The target is phage baseplate assembly protein V from Stenotrophomonas.

Target sequence: MLRWGTVIAVRTTAPARVRVQTGEIQTDWIAWLERRAGPNGRTWHAPGKGEQVLLACPDGDISQAVIIGSTSQDAYPQPASSEDVDRTTYPDGSVVEFNHATSTLSVHAGKGQVIVNCQQAEVHASAAVVLDSPTVHATGSVMADGNVSAGTGATGTFTTGTGQVVSVERGSVTNIY

Starting binder: PMIDILIKSLKKLIKTLNKLHDIIIDLKEIIAPKKDNNPIYDTIYKILKTIQKIITKTLITLDDIYNWLKRKYPPPP

Structure prediction before any mutation:
Amino acid sequence: MLRWGTVIAVRTTAPARVRVQTGEIQTDWIAWLERRAGPNGRTWHAPGKGEQVLLACPDGDISQAVIIGSTSQDAYPQPASSEDVDRTTYPDGSVVEFNHATSTLSVHAGKGQVIVNCQQAEVHASAAVVLDSPTVHATGSVMADGNVSAGTGATGTFTTGTGQVVSVERGSVTNIY
Amino acid sequence: PMIDILIKSLKKLIKTLNKLHDIIIDLKEIIAPKKDNNPIYDTIYKILKTIQKIITKTLITLDDIYNWLKRKYPPPP
Repeated sequence: MLRWGTVIAVRTTAPARVRVQTGEIQTDWIAWLERRAGPNGRTWHAPGKGEQVLLACPDGDISQAVIIGSTSQDAYPQPASSEDVDRTTYPDGSVVEFNHATSTLSVHAGKGQVIVNCQQAEVHASAAVVLDSPTVHATGSVMADGNVSAGTGATGTFTTGTGQVVSVERGSVTNIY
Repeated sequence: PMIDILIKSLKKLIKTLNKLHDIIIDLKEIIAPKKDNNPIYDTIYKILKTIQKIITKTLITLDDIYNWLKRKYPPPP
């Protein structure tokens, strides 16, 4: 048996459960489906109060009901209007999206942070990497195989006490004669 | 007028059964951690599940009747 419903209570303490209003019936504390819940990975994305859901009721028994999915509705509308995007939106307005029309992965953590914690990180961009921030802070060594140039770096020459000429271009030494 | 009284009485009955269902749910939550270690609590838990099943089957039947009556006698526009 399948029934439509609306989430009316959420409990996030173990075991996590929700209660659903379906017709005039208020269910017991029931589970919801996750994408994975086993030894190869476990996901967590709890339903929220007011969420429109679909219940599966084995043997027509609502006491065995489980949430198998959710649908958009006016209070929580569809986050996109294009077949070209895979988009997740969050209550704070943050977005994670892939647009396959433009081949673009977007992460918008607008009022927050993006944190990457790993043993090794690599960025491979054939055209450019742009870091647009007031500050870029590296806590360790920085090695560049190409030129390093600073917009506020001095350009000019000076002579050493033994007559060598040092050429400086945008804060980097380019030659010593 | 008789239909309106019937619809109101049916909704009141459904509300009462939902309250009874809430009581059974709360009792099951109290008993559930104890049932695996004590045969008396295991028996009580099974009785509560049986009562719950009777309540939920009754609620399904009453909800079906309620929805049928509301479709047949819809509120005025």

Every structure and binding outcome here comes from computational prediction, and none was measured.

## Design 1: P77N

Binder P77, the last residue of the chain, makes no lasting contact with the target. Is P77N predicted to be bad news for binding?

Result: No, neither good nor bad. Asparagine also stays clear of the target, which probably explains the indifference. The starting binder remains the running best.

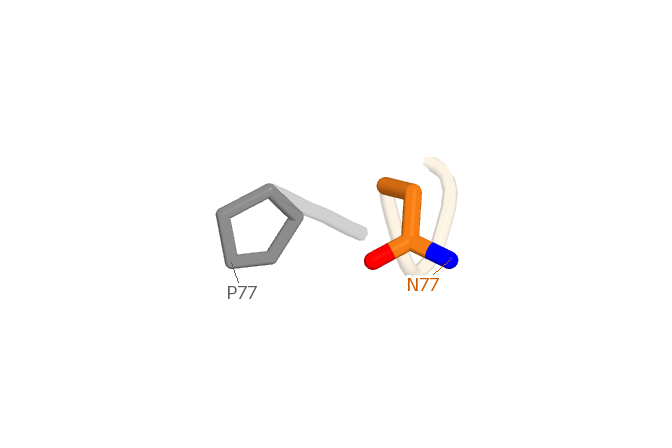
P77N, with the old binder overlaid on the new pose, the old side chain gray and the new one orange; target residues would be blue, but none is close enough to draw. Each close-up shows one of several predicted models, with close polar atoms joined by dashes; the discussion ignores those that don't recur across predictions.

## Design 2: Y66I

Binder Y66, in helix 2, rests against target E24. Is predicted binding impaired by Y66I?

Result: Yes, impaired. Isoleucine makes no steady contact, and binder D63 loses touch with target I25. The shorter, branched side chain probably cannot reach E24 as the ring does. Y66 stays.

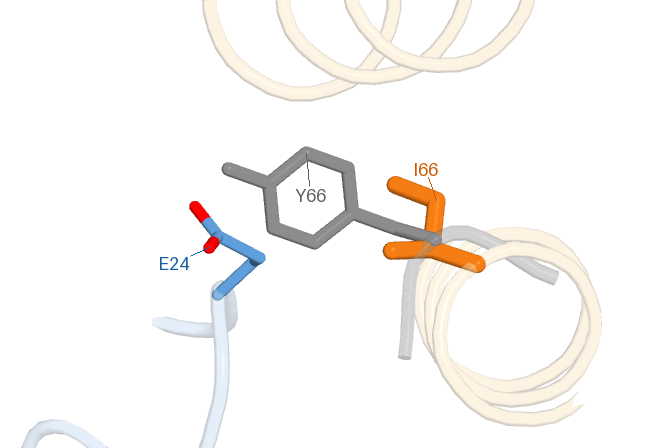
Y66I, shown with target E24.

## Design 3: D63P

Binder D63, in helix 2, forms a salt bridge with target R3, hydrogen-bonds to the backbone of target E24, and lies against target G23 and I25. Does D63P weaken modelled binding?

Result: Yes, severely. Proline only leans on target E24. Binder K11 loses its salt bridge to target E24, binder N18 its bond to the target Q26 backbone, and binder T56 its contact with target I62. New contacts, binder E29 with target W29 and binder K53 with target D61, do not compensate. Proline both removes the charge and tends to distort helices, and either could be responsible. D63 stays.

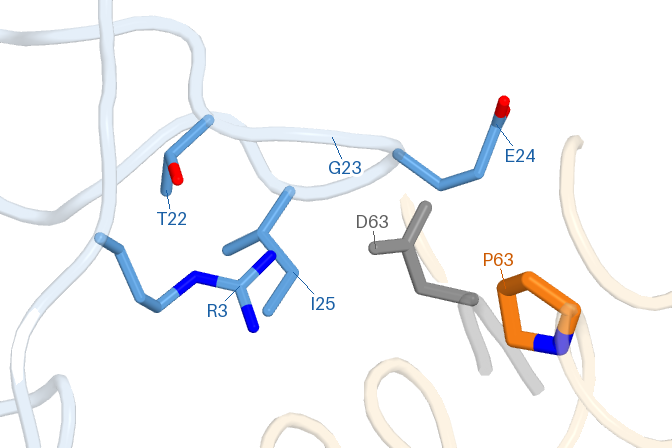
D63P, shown with target R3, G23, E24 and I25.

## Design 4: I60L

Binder I60, in helix 2, sits against target I62. What is the expected effect of I60L on binding?

Result: It is expected to enhance binding. Leucine keeps target I62 and also reaches target M1, R3 and I25, although binder T56 slips away from I62. Leucine branches farther from the backbone than isoleucine, which may let it spread across this largely hydrophobic patch. This design becomes the running best.

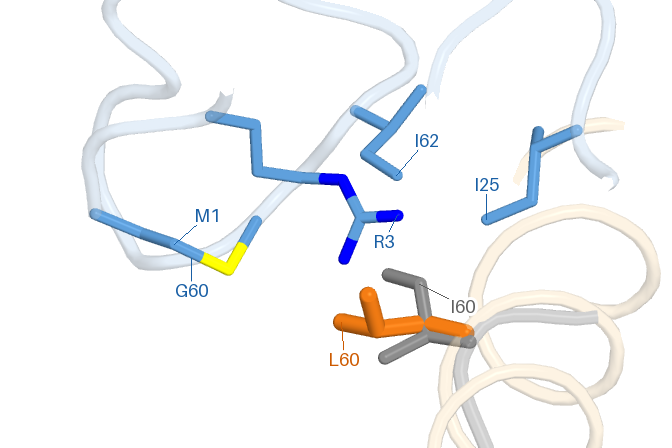
I60L, shown with target M1, R3, I25 and I62.

## Design 5: L60A

Binder L60 now nestles among target M1, R3, I25 and I62. Does L60A damage the predicted interface?

Result: Yes, binding likely suffers. Alanine only grazes target I25 and I62. Taken with isoleucine and leucine, this suggests that the position rewards a nonpolar side chain with enough reach to cover the patch. L60 stays.

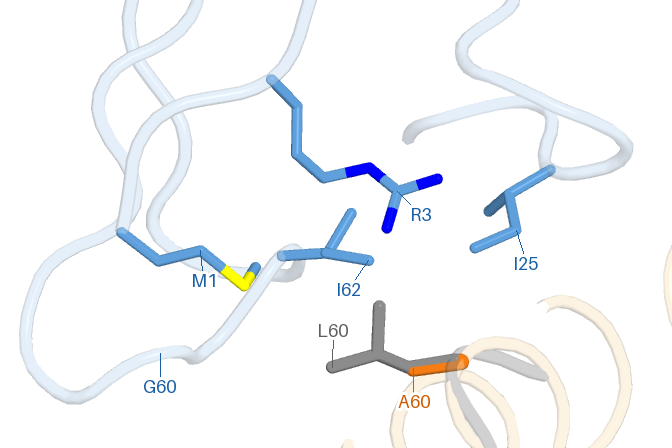
L60A, shown with target M1, R3, I25 and I62.

## Design 6: H21R

Binder H21, in helix 1, hydrogen-bonds to the backbone of target Q26 and rests on target T27. Is H21R bad news for predicted binding?

Result: Yes, very bad news. The complex can no longer be modelled with confidence, so arginine's contacts are unknown. A long, charged side chain may fit poorly this close to the target backbone, but that is conjecture. H21 stays.

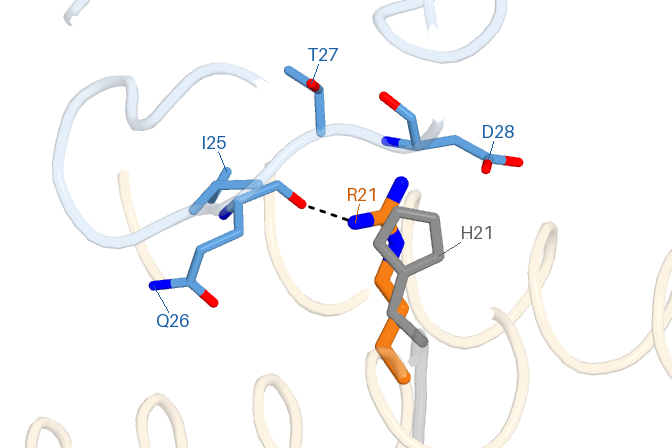
H21R, shown with target I25, Q26, T27 and D28.

## Design 7: K28V

Binder K28, in helix 1, forms a salt bridge with target D28. Is modelled binding impaired by K28V?

Result: Yes, impaired. Valine, short and uncharged, finds no lasting partner. Binder H21 gains contact with target D28 and binder T56 with target I62, but these apparently cannot replace the charge pair. K28 stays.

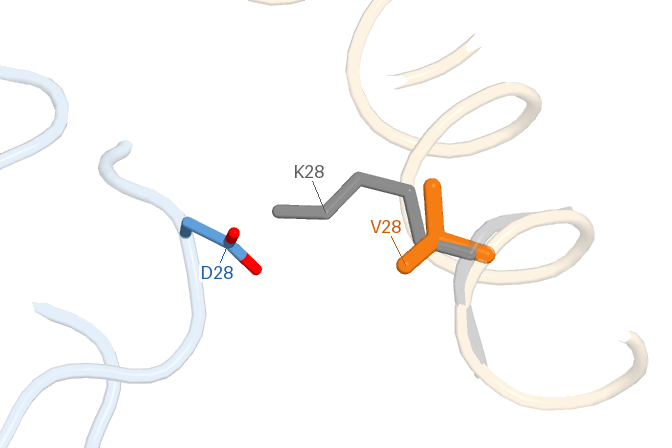
K28V, shown with target D28.

## Design 8: T56Y

In the running best, binder T56 in helix 2 only brushes target D61 and S63. Does T56Y weaken predicted binding?

Result: No, it strengthens it. Tyrosine lies against target I25, T27, I62 and S63 and hydrogen-bonds to the backbone of target D28. Binder H21 gains contact with target D28, while binder L60 loses target R3. The ring probably fills space that threonine leaves empty, with the hydroxyl providing a polar anchor. This design, carrying I60L and T56Y, becomes the running best.

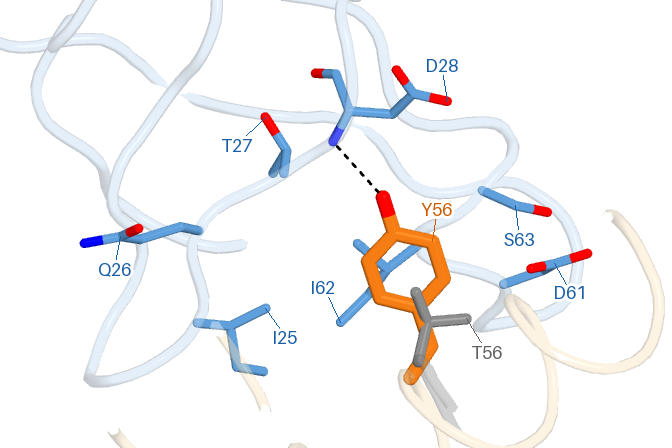
T56Y, shown with target I25, T27, D28, I62 and S63.

## Design 9: K12T

Binder K12, in helix 1, has no regular partner on the target. What effect is K12T expected to have on binding?

Result: Essentially none. Threonine has no partner either, and a new contact between binder Q52 and target D28 brings no clear benefit. This lysine's charge seems to matter little to the interface. The edit is not kept.

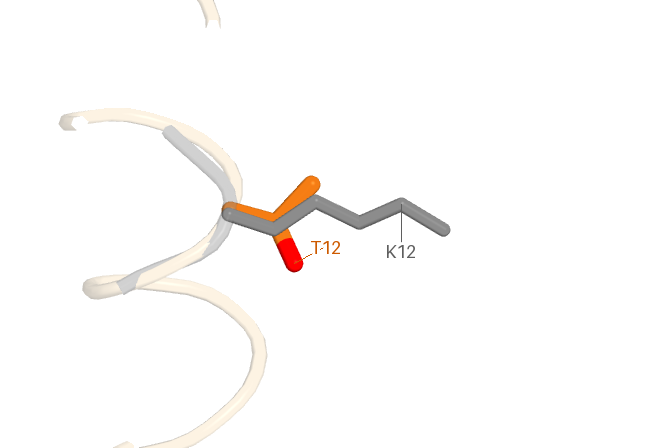
K12T, with no target residue near enough to draw.

## Design 10: H21N

Binder H21 still bonds to the backbone of target Q26, and now touches target D28 as well as T27. Does H21N damage the modelled interface?

Result: No, binding likely holds. Asparagine only skims target Q26. Elsewhere, binder Y56 gains a hydrogen bond to the Q26 backbone, binder K53 touches target D61, and binder L60 regains target R3, which may offset the loss. Histidine thus seems replaceable here, and arginine's problem may be its length or charge, although it was tried before Y56 was present. The running best keeps H21.

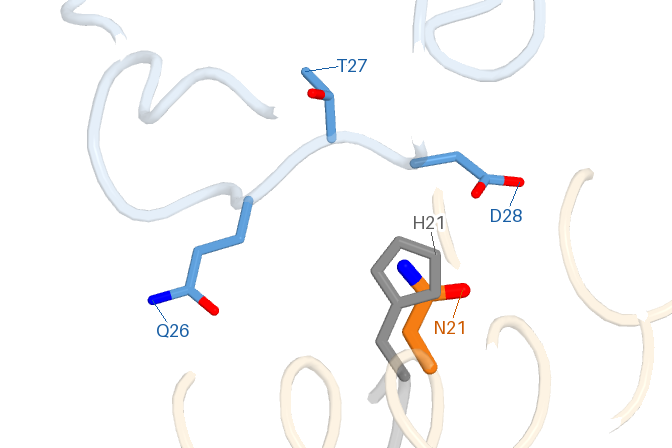
H21N, shown with target Q26, T27 and D28.

## Design 11: W68Y

Binder W68, in helix 2, makes no sustained contact with the target. Would W68Y be bad news for predicted binding?

Result: No, neither good nor bad. Tyrosine does not engage the target either, and swapping one aromatic residue for another away from the interface probably disturbs little. The running best is unchanged.

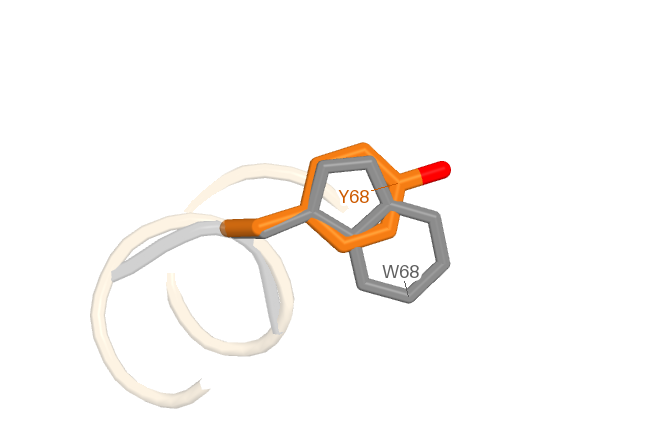
W68Y, with no target residue close enough to show.

## Design 12: N18G

Binder N18, in helix 1, hydrogen-bonds to the backbone of target E24 and Q26 and also presses against Q26. Is binding predicted to be impaired by N18G?

Result: Yes, greatly. Glycine makes only glancing contact with target Q26. Binder K11 loses its salt bridge to target E24, and binder H21 loses contact with target T27 and D28. The asparagine amide, which can both donate and accept hydrogen bonds, probably holds helix 1 in register with this target loop. Glycine may also loosen the helix itself. N18 stays.

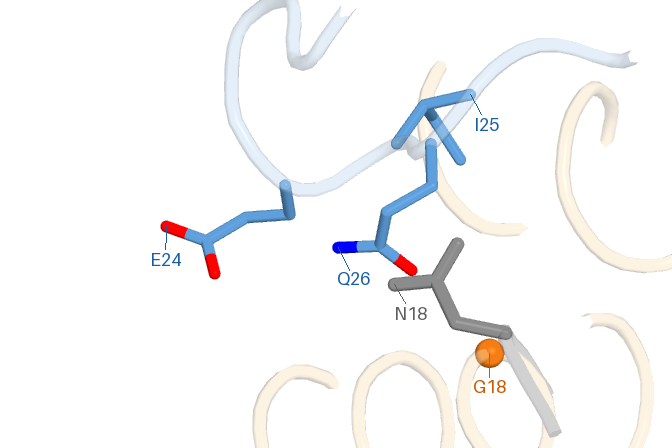
N18G, shown with target E24, I25 and Q26.

## Design 13: P76H

Binder P76, in the C-terminal tail, has no steady contact with the target. Does P76H weaken computed binding?

Result: No, binding looks unaffected. Histidine also remains off the target. Together with P77N, this suggests that the end of the tail contributes little. The edit is not carried forward.

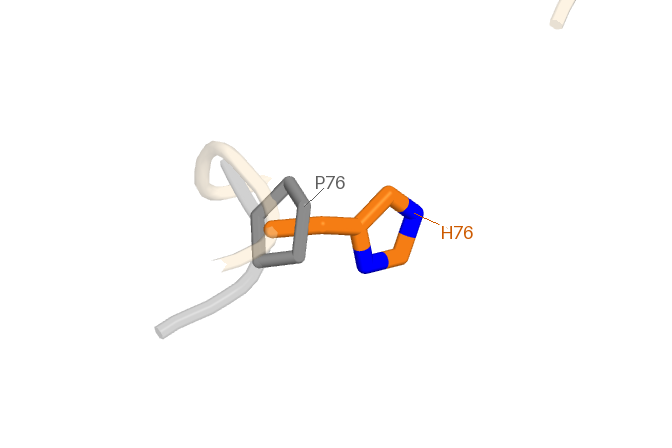
P76H, with no target residue within drawing range.

## Design 14: I65M

Binder I65, in helix 2, does not consistently touch the target. What is the expected effect of I65M on binding?

Result: It is expected to have no appreciable effect. Methionine makes no lasting contact either and preserves the hydrophobic character, so probably little changes. The running best keeps I65.

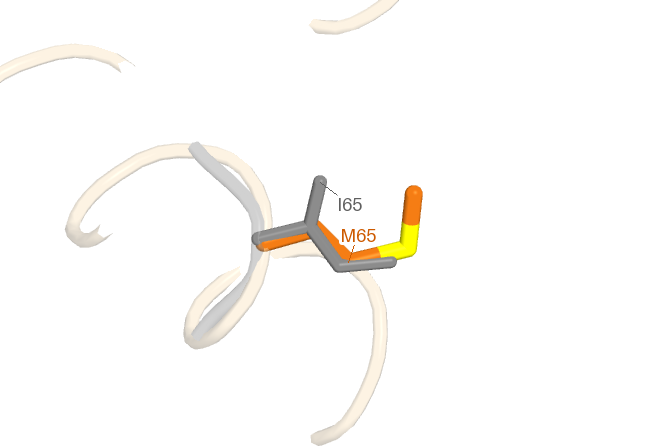
I65M, with no target residue nearby to draw.

## Design 15: E29D

Binder E29, in helix 1, forms a salt bridge with target R11. Does E29D damage the predicted interface?

Result: No, binding likely holds. Aspartate keeps the salt bridge, and binder Q52 gains contact with target D28. The long, flexible arginine can probably accommodate either acid. With no clear gain, E29 stays.

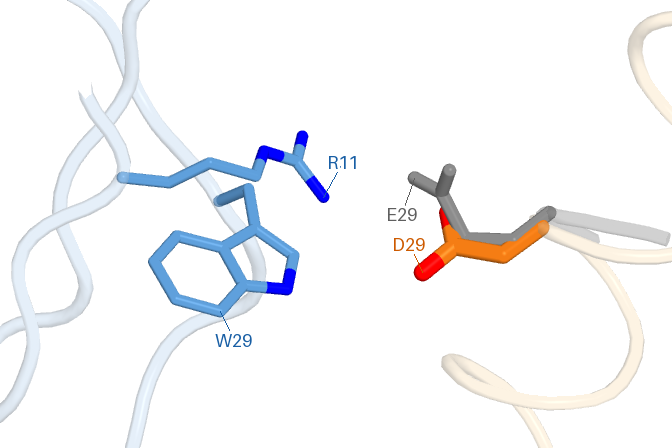
E29D, shown with target R11 and W29.

## The overall best

Design 8, which carries I60L and T56Y, is the overall best. Its complex is modelled with confidence, and it is predicted to bind better than the starting binder.

Final binder: PMIDILIKSLKKLIKTLNKLHDIIIDLKEIIAPKKDNNPIYDTIYKILKTIQKIIYKTLLTLDDIYNWLKRKYPPPP

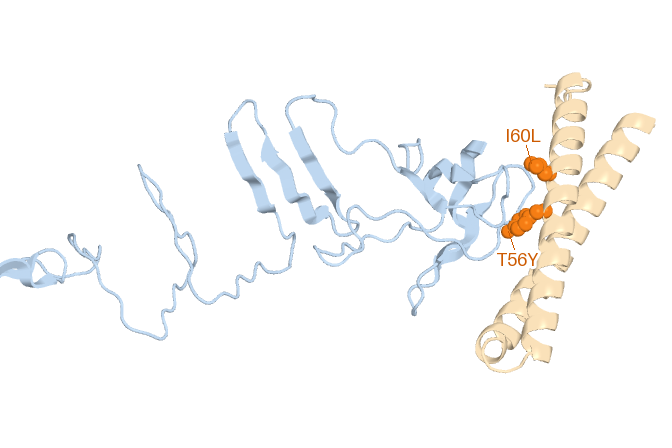
The whole final complex, with the target pale blue, the binder pale orange, and the side chains changed by T56Y and I60L as orange spheres.

## What this target wants

The predictions favor a binder that grips the exposed backbone of the target loop from E24 to D28 and covers the hydrophobic surface around target I25 and I62. On binder helix 2, that means tyrosine at 56, for its ring and hydrogen bond, and leucine at 60 in preference to isoleucine or alanine. Tyrosine at 66 reaches target E24 where isoleucine does not. On helix 1, they favor asparagine at 18 for its bonds to the target backbone, and a compact polar residue at 21, either histidine or asparagine.

They also favor complementary charges: binder D63 opposite target R3, and binder K28 opposite target D28. Either acid at binder position 29 pairs with target R11. The final model also has salt bridges from binder K11, D22 and K53 to target E24, R19 and D61, respectively, though no edit tests these directly.

Above all, the predictions argue against proline at binder position 63, glycine at 18 and arginine at 21, and also against shortening the side chains at 28, 60 and 66. Binder positions 12, 65, 68, 76 and 77 lie off the interface, and the edits tried there leave predicted binding about the same.